Shaping a nanobody against a hexosyltransferase from Acrobeloides nanus

The target, a hexosyltransferase from Acrobeloides nanus, had this sequence: MTSKRIFMIGQSQNSSLNKQVIEEARKFRDILILNFEEHYLNLTYKGYGMLEYVNKYCKNLKCVQKTDTDATVNVKGLEKLCNALPENEHIITGMVWHKLGVSRDPNGKHYIPPYVYPNEYYPDFATGTAYLLSGYHIAQRMLDSLRNNTPFFTSGNFRHVNEDALFTGMVRESARIKLQDIGGYMCCIKSHGVSYYLLLFMNLLA

The starting nanobody had this one: QVQLVESGGGLVQAEGSLRLSCLVSGDGLNPFLKGWYRQAPGKQREFVARIFSGGSIDYADSVRGRFTISKDNSKKTLYLQMGSLQPEDTAVYYCRLVSDDDYWGQGTQVTVSS

Here is the predicted structure of the unmutated complex.
């Protein structure tokens, strides 16, 4: 089975840097350039862009691995895990966290007012460092859930929600997709403060 | 070199119980997933139960509520407690570990008489 890496990058206000990224993307064909400025709080747009890309161009994929650019993952093991998971059942696998509190500080970067989301905690979710989406058409199911069943897609708060809590928590739960905990086995080390400007995901085939 | 050795199979009457064990030998594996599968004569191997390394557990619908998967890391052993056994549970049962490689045991026969 083969896998393919695709880097997801937002745009810079520096036009010279954008030109260099475009030239690299043409040469190696492994970069997806998104229509928004690169910024840590734009991770929800990157998650959305991942799902749109997979749904549009990768319909026959059993597994998609999302990984932060500053994380190291066990690619060989993840390919074996993907092969062991059912192709006709949707599962999100990763390091599961519980009871992440919804930020209510109006001065905080991740502020969510109660009228947008009244719950005290987000649902359980796979942390954003690395998670595996498995099952044919899982991206379509997640996109439908995001668009139709969550309060955030049409709100001004979409960019403020923690990316992982949004996609692997709320969107997943609303879509009734299983969440499976493999702890830290998927990913070993994350560098503090660098993960928000590059996304790496792996296209895993069954 | 990793070896998986199943034990605990045998002949049991319907509604009976068995406990299968899978002893893992070899150097420090850290698998993502441990599981049990079974194959009845003339049928494809099918999933029975699995435990993910973070503790999540999943069962096939046909065994949910009757079988329990567990592990003992200090003994390097994976277990399947099978209760309320029916003739349809008759099969060779295999343990599986998924890590950098995909490992299977040789299997243990379970036969449930009516």
């Amino acid at each position: 089975m083969t896998s393919k890496r695709i880097f997801m990058i937002g745009q810079s206000q520096n036009s010279s840097l954008n030109k260099q990224v475009i030239e690299e993307a043409r040469k190696f064909r492994d970069i997806l350039i998104l229509n928004f400025e690169e910024h840590y709080l734009n991770l929800t747009y990157k998650g959305y862009g991942m799902l749109e890309y997979v749904n549009k161009y990768c319909k026959n994929l059993k597994c998609v691995q999302k990984t932060d650019t500053d994380a190291t993952v066990n690619v060989k093991g993840l390919e074996k895990l993907c092969n062991a998971l059912p192709e006709n059942e949707h599962i999100i696998t990763g390091m599961v966290w519980h009871k992440l509190g919804v930020s209510r500080d109006p001065n905080g970067k991740h502020y969510i007012p109660p009228y947008v989301y009244p719950n005290e905690y987000y649902p359980d979710f796979a942390t954003g460092t690395a998670y595996l989406l498995s099952g044919y058409h899982i991206a379509q199911r997640m996109l439908d859930s995001l668009r139709n069943n969550t309060p955030f897609f049409t709100s001004g708060n979409f960019r403020h929600v923690n990316e992982d809590a949004l996609f692997t928590g709320m969107v997943r739960e609303s879509a009734r997709i299983k969440l499976q905990d493999i702890g830290g086995y998927m990913c070993c080390i994350k560098s503090h403060g660098v993960s928000y400007y590059l996304l790496l995901f792996m296209n895993l085939l069954a | 070199q990793v070896q998986l050795v199943e034990s605990g199979g045998g002949l049991v009457q319907a509604e009976g119980s068995l406990r299968l064990s899978c002893l893992v030998s070899g150097d420090g594996l850290n698998p993502f997933l441990k599981g049990w599968y079974r194959q009845a004569p003339g049928k494809q191997r099918e999933f029975v139960a699995r435990i993910f390394s973070g503790g999540s557990i999943d069962y096939a619908d046909s065994v949910r509520g009757r079988f329990t998967i567990s592990k003992d890391n200090s003994k390097k052993t994976l277990y399947l407690q099978m209760g309320s056994l029916q003739p349809e549970d008759t099969a060779v049962y295999y343990c599986r570990l998924v890590s950098d490689d995909d490992y299977w045991g040789q299997g243990t026969q379970v036969t449930v008489s009516s």

The site combined a helical stretch of the target, including Lys76, Lys80 and Leu81, with a strand and loop running from Gln180 to Tyr185. Residues are numbered sequentially along each chain, not by an antibody scheme. Every structure here was predicted, and every binding outcome was calculated from those models rather than measured. Each step was compared with the reference, the best design up to then.

The first step, F32Y/F52Y, lowered predicted affinity. The binder's Phe32, in CDR1, had rested on the target's Gly77, Leu78, Leu81 and Tyr185, and Phe52, in CDR2, on Leu85, Thr93, Gln180 and Ile182. The variant could not be placed reliably, perhaps because hydroxyls are costly to bury in such nonpolar surroundings.

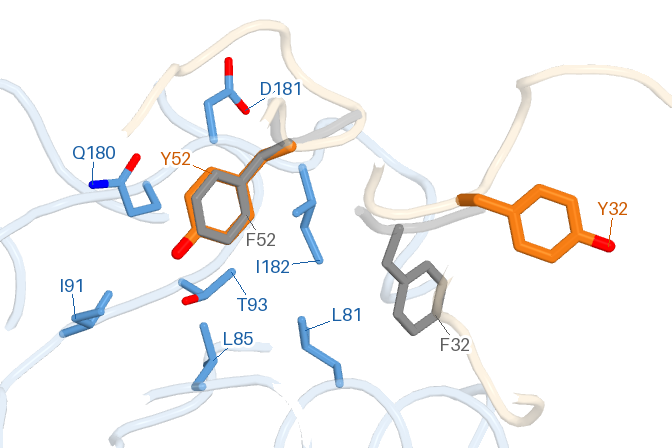
F32Y/F52Y is overlaid on the earlier pose near target Leu81, Leu85 and Ile182, with old side chains gray, new ones orange and target residues blue. Only one of the repeated predictions is pictured each time, with dashes for its possible hydrogen bonds; the text follows the consensus of the predictions, so the two can differ.

F32L/I57T was favored by the calculation and became the reference. Leu32 kept the contacts with the target's Gly77, Leu81 and Tyr185 but gave up Leu78, while CDR2 position 57 only grazed Gln180 before and after. A flexible leucine may have fitted the helix better than a ring, though the two mutations could not be separated.

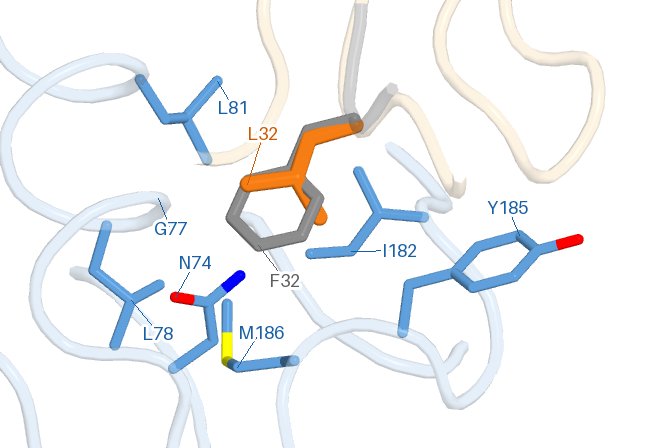
F32L is shown with target Gly77, Leu78, Leu81 and Tyr185.

With R50K/D102G, predicted affinity fell sharply and no dependable pose emerged. Arg50 in CDR2 had only brushed the target's Ala84 and Pro86, and Asp102 in CDR3 its Lys80 and Asn83. Such light contacts did not explain the loss.

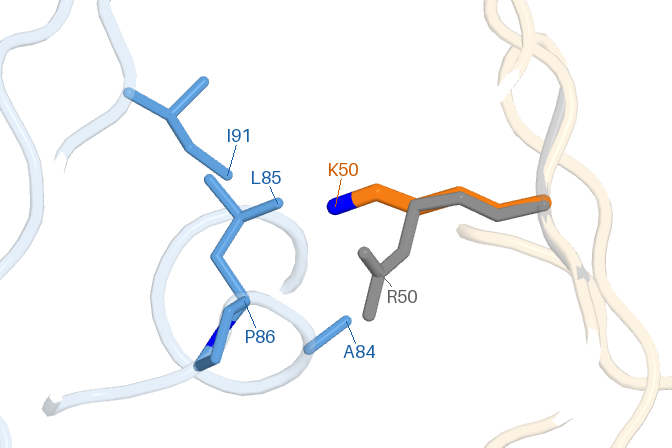
R50K is overlaid on the earlier pose beside target Ala84, Leu85 and Pro86.

L33F/S99R was strongly disfavored by the calculation, which left its placement uncertain. Leu33 in CDR1 had sat against the target's Leu81, and Ser99 in CDR3 near Gly77 and Lys80. A ring may have crowded the helix, or the arginine may have been repelled by the lysine.

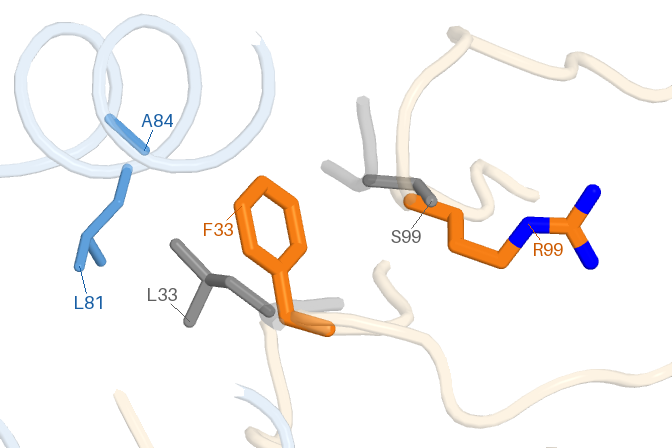
L33F/S99R is shown with target Leu81 and Ala84.

G54R/D58Q, both in CDR2, gave much lower predicted affinity and no credible pose. Gly54 had made a backbone-to-backbone hydrogen bond with the target's Asp181, a close approach that a long side chain could obstruct. Glutamine also removed the charge of Asp58, which had paired with the target's Lys178 despite lying near the acidic Glu89.

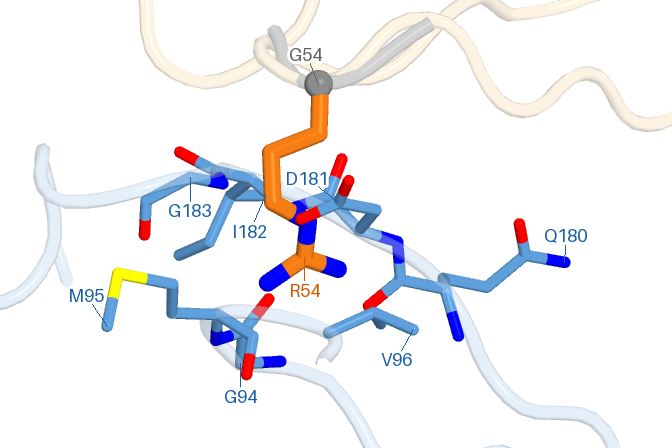
G54R is overlaid on the earlier pose near target Val96, Asp181 and Ile182.

The calculation heavily disfavored N30W/G54H and could not settle on a binding mode. Asn30 in CDR1 had leaned on the target's Tyr185. Tryptophan may have been too large there, or histidine may have disturbed the backbone pairing with Asp181.

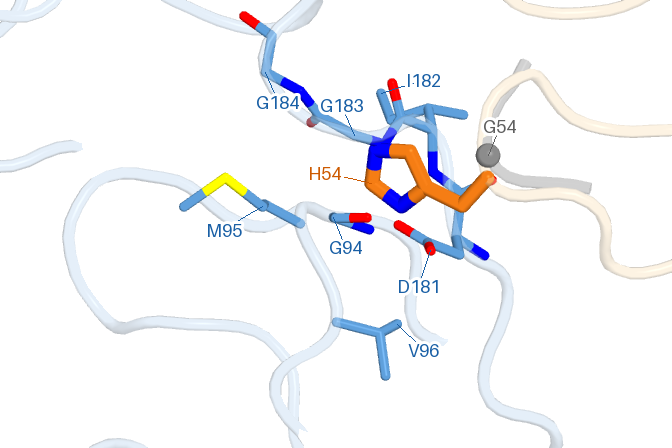
G54H is overlaid on the earlier pose near target Val96, Asp181 and Gly183.

For G54I/D100V, predicted affinity was far lower, again without a trustworthy pose. Asp100 in CDR3 had loosely bordered the target's Asn74, Lys76, Gly77 and Lys80, so valine removed an acid from a basic patch. Branched isoleucine was also unlikely to mimic glycine's backbone freedom.

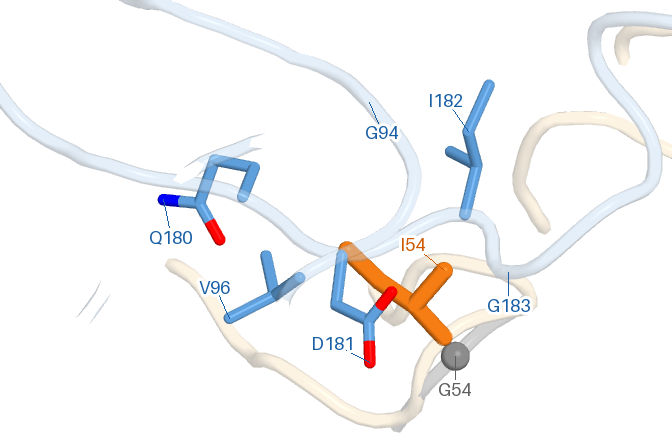
G54I is overlaid on the earlier pose near target Gln180, Asp181 and Ile182.

F52L/D102S brought a steep drop in predicted affinity, and the complex was poorly defined. Leucine may have covered less of the target's surface between Leu85 and Ile182 than phenylalanine had, while serine removed a negative charge near Lys80.

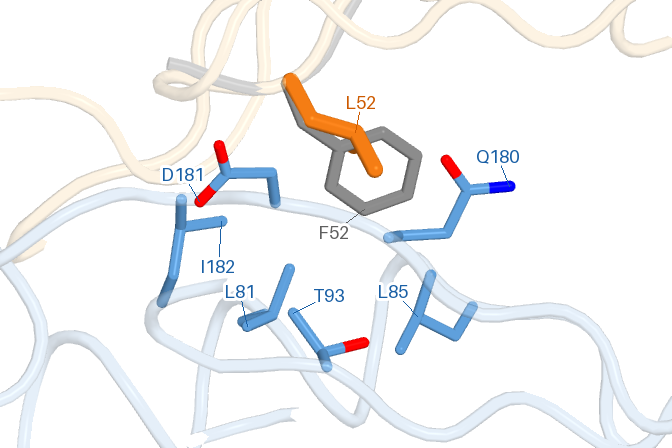
F52L is overlaid on the earlier pose among target Leu85, Thr93, Gln180 and Ile182.

N30D/D58N was strongly disfavored by the calculation and yielded no reliable placement. Both mutations preserved shape, but one put a charge against the target's Tyr185 and the other removed the partner of Lys178, suggesting that charge position mattered.

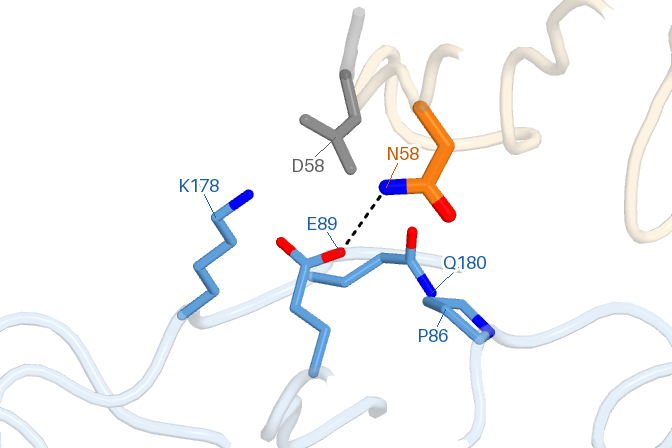
D58N is shown with target Glu89, Lys178 and Gln180.

Predicted affinity was much lower for G54S/S99N, whose pose was also uncertain. Ser99 had contributed little direct contact. Every replacement of Gly54 had now fared badly, hinting that even a small side chain hindered the approach to the target's Asp181, although each came with a second mutation.

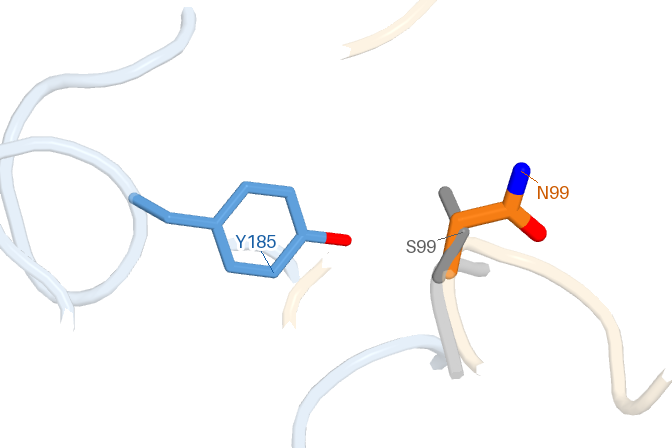
S99N is shown with target Tyr185.

R96Y/D101Y, both in CDR3, lowered predicted affinity greatly and left no convincing pose. In the reference, Arg96 lay against the target's Ala84 and Asp101 formed a salt bridge with Lys80. Tyrosine could not supply that ion pair, and two rings may have crowded the loop.

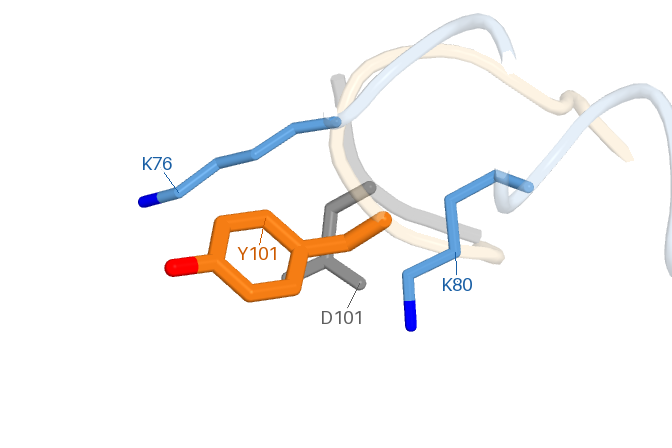
D101Y is overlaid on the earlier pose beside target Lys76 and Lys80.

L32V/S56Y was heavily disfavored by the calculation, with no secure placement. Valine shortened the side chain that had reached the target's Gly77, Leu81 and Tyr185. Ser56 in CDR2 had touched Gln180 and hydrogen bonded to the Asp181 backbone, where tyrosine may not have fitted.

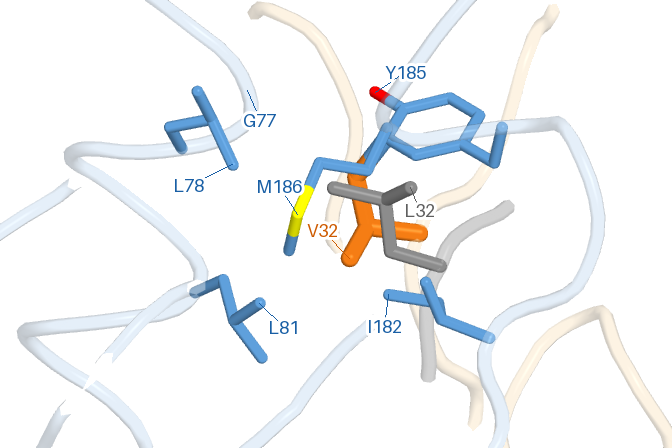
L32V is shown with target Gly77, Leu81 and Tyr185.

V98I/S99A raised predicted affinity and became the reference. Val98 in CDR3 had met only the target's Lys80, whereas Ile98 also reached Leu81 and Ala84. Ala99 stayed peripheral, and the binder's Asp102 now lay against Lys80. The extra carbon at 98 plausibly filled space along the helix, though alanine may have helped too.

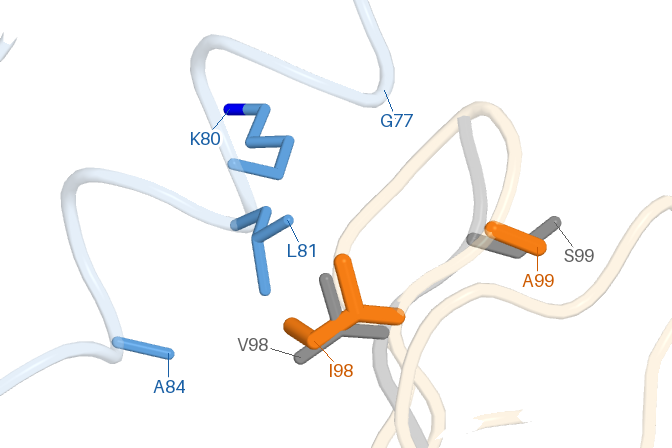
V98I/S99A is shown with target Gly77, Lys80, Leu81 and Ala84.

The calculation favored S53G/S56G, which was carried forward in turn. These CDR2 serines had hydrogen bonded to the target's backbone at Ile182 and Asp181, and the glycines only skimmed that strand. The binder's Leu32 gained packing on Leu81 but left Tyr185, and Asp101 settled against Lys76. Asp58 lost its bridge to Lys178, and Arg96 its contact with Ala84. The contacts alone did not explain the gain; a more flexible loop may have let the binder seat differently.

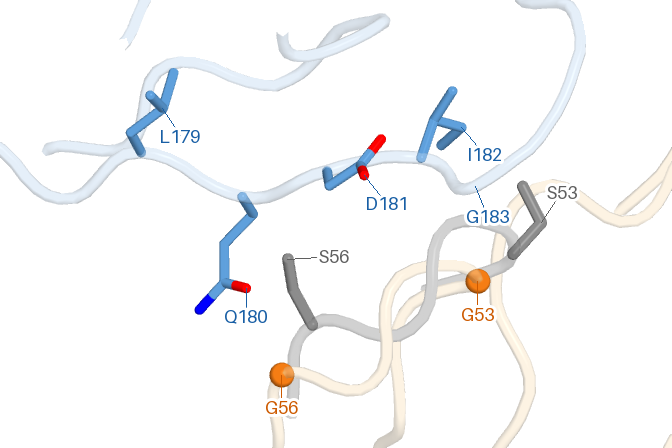
S53G/S56G is shown along target Gln180, Asp181, Ile182 and Gly183.

G56S/D58N left predicted affinity far lower. Yet Ser56 regained its contact with the target's Gln180 and its bond to the Asp181 backbone, while Asn58 traded an unfavorable closeness to Glu89 for a hydrogen bond to Gln180. These apparent improvements did not account for the result, a warning against judging by hydrogen bonds alone.

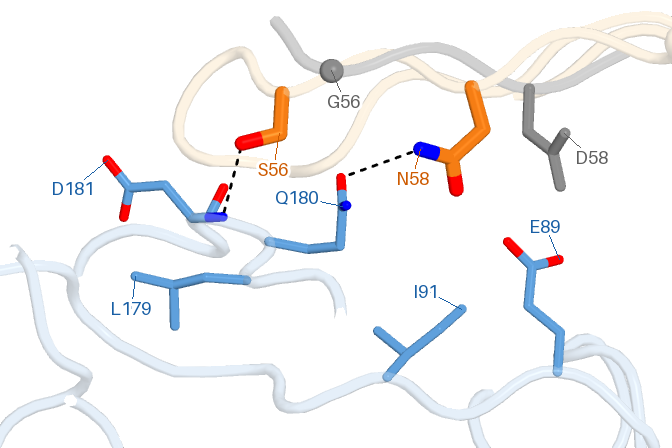
G56S/D58N is shown with target Glu89, Gln180 and Asp181.

L32V/F52Y was disfavored by the calculation. Val32 touched the target's Ile182 instead of Gly77 and Leu81, and Tyr52 kept Leu85 and Gln180 but lost Thr93. The Asp58 bridge to Lys178 returned, but apparently did not compensate for the altered packing.

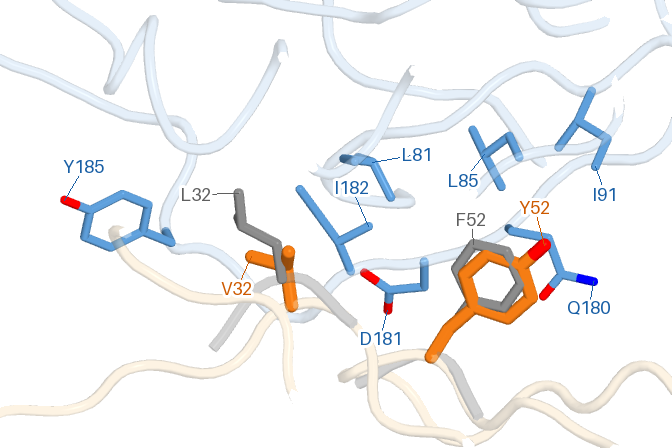
L32V/F52Y is shown with target Leu81, Leu85, Gln180 and Ile182.

With L32H/D102G, predicted affinity dropped steeply and the pose became unreliable. Histidine put a polar ring where leucine had met the target's Gly77 and Leu81, and glycine removed the side chain lying against Lys80. Either could have been responsible.

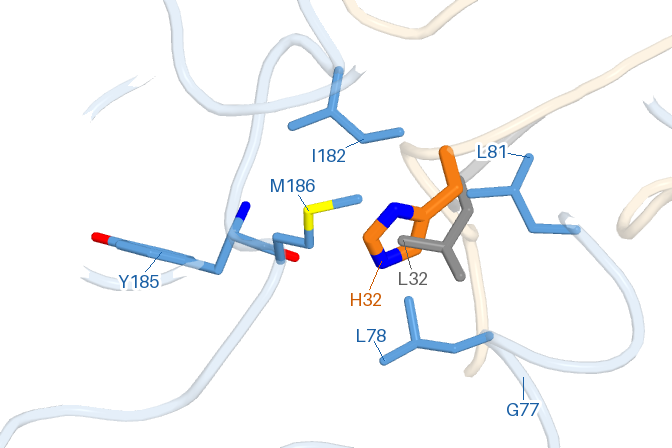
L32H is overlaid on the earlier pose near target Gly77, Leu78 and Leu81.

L32W/G53A was strongly disfavored by the calculation, which found no dependable pose. Tryptophan may have overfilled the space beside the target's Leu81, and alanine may have restricted the loop where it passed Asp181 to Gly183.

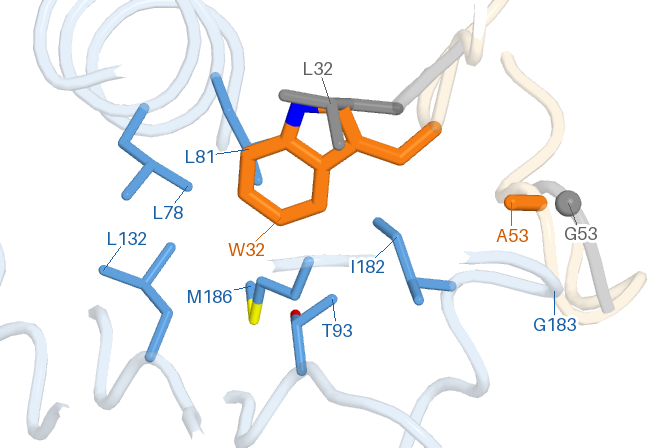
L32W/G53A is overlaid on the earlier pose near target Leu81, Ile182 and Gly183.

The best design overall carried F32L/S53G/S56G/I57T/V98I/S99A. Its predicted affinity was far higher than that of the start, although its modelled interface was only moderately certain. Its sequence was: QVQLVESGGGLVQAEGSLRLSCLVSGDGLNPLLKGWYRQAPGKQREFVARIFGGGGTDYADSVRGRFTISKDNSKKTLYLQMGSLQPEDTAVYYCRLIADDDYWGQGTQVTVSS

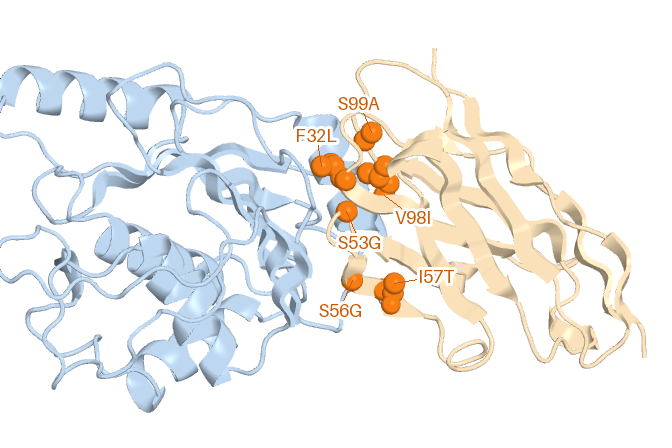
The whole final complex is shown with the target pale blue, the binder pale orange and the side chains that differ from the start as orange spheres.

On this target, the predictions favored a closely fitted nonpolar center: the binder's Leu32, Leu33 and Ile98 around the target's Leu81, with Phe52 against Leu85, Thr93 and Gln180. They favored a glycine-rich CDR2 at 53, 54 and 56, with Gly54 pairing with the Asp181 backbone. At the edges, the preferred design kept aspartates at 100 to 102 beside the target's Asn74, Lys76 and Lys80, along with Asn30 and Arg50 bonding to the backbone of Tyr185 and Ala84.

The calculations argued against any side chain at binder position 54, shorter, polar or oversized residues at 32, replacing Phe52, and removing the acids at 58 or in CDR3. Because mutations always came in pairs, these preferences were patterns across designs rather than isolated effects.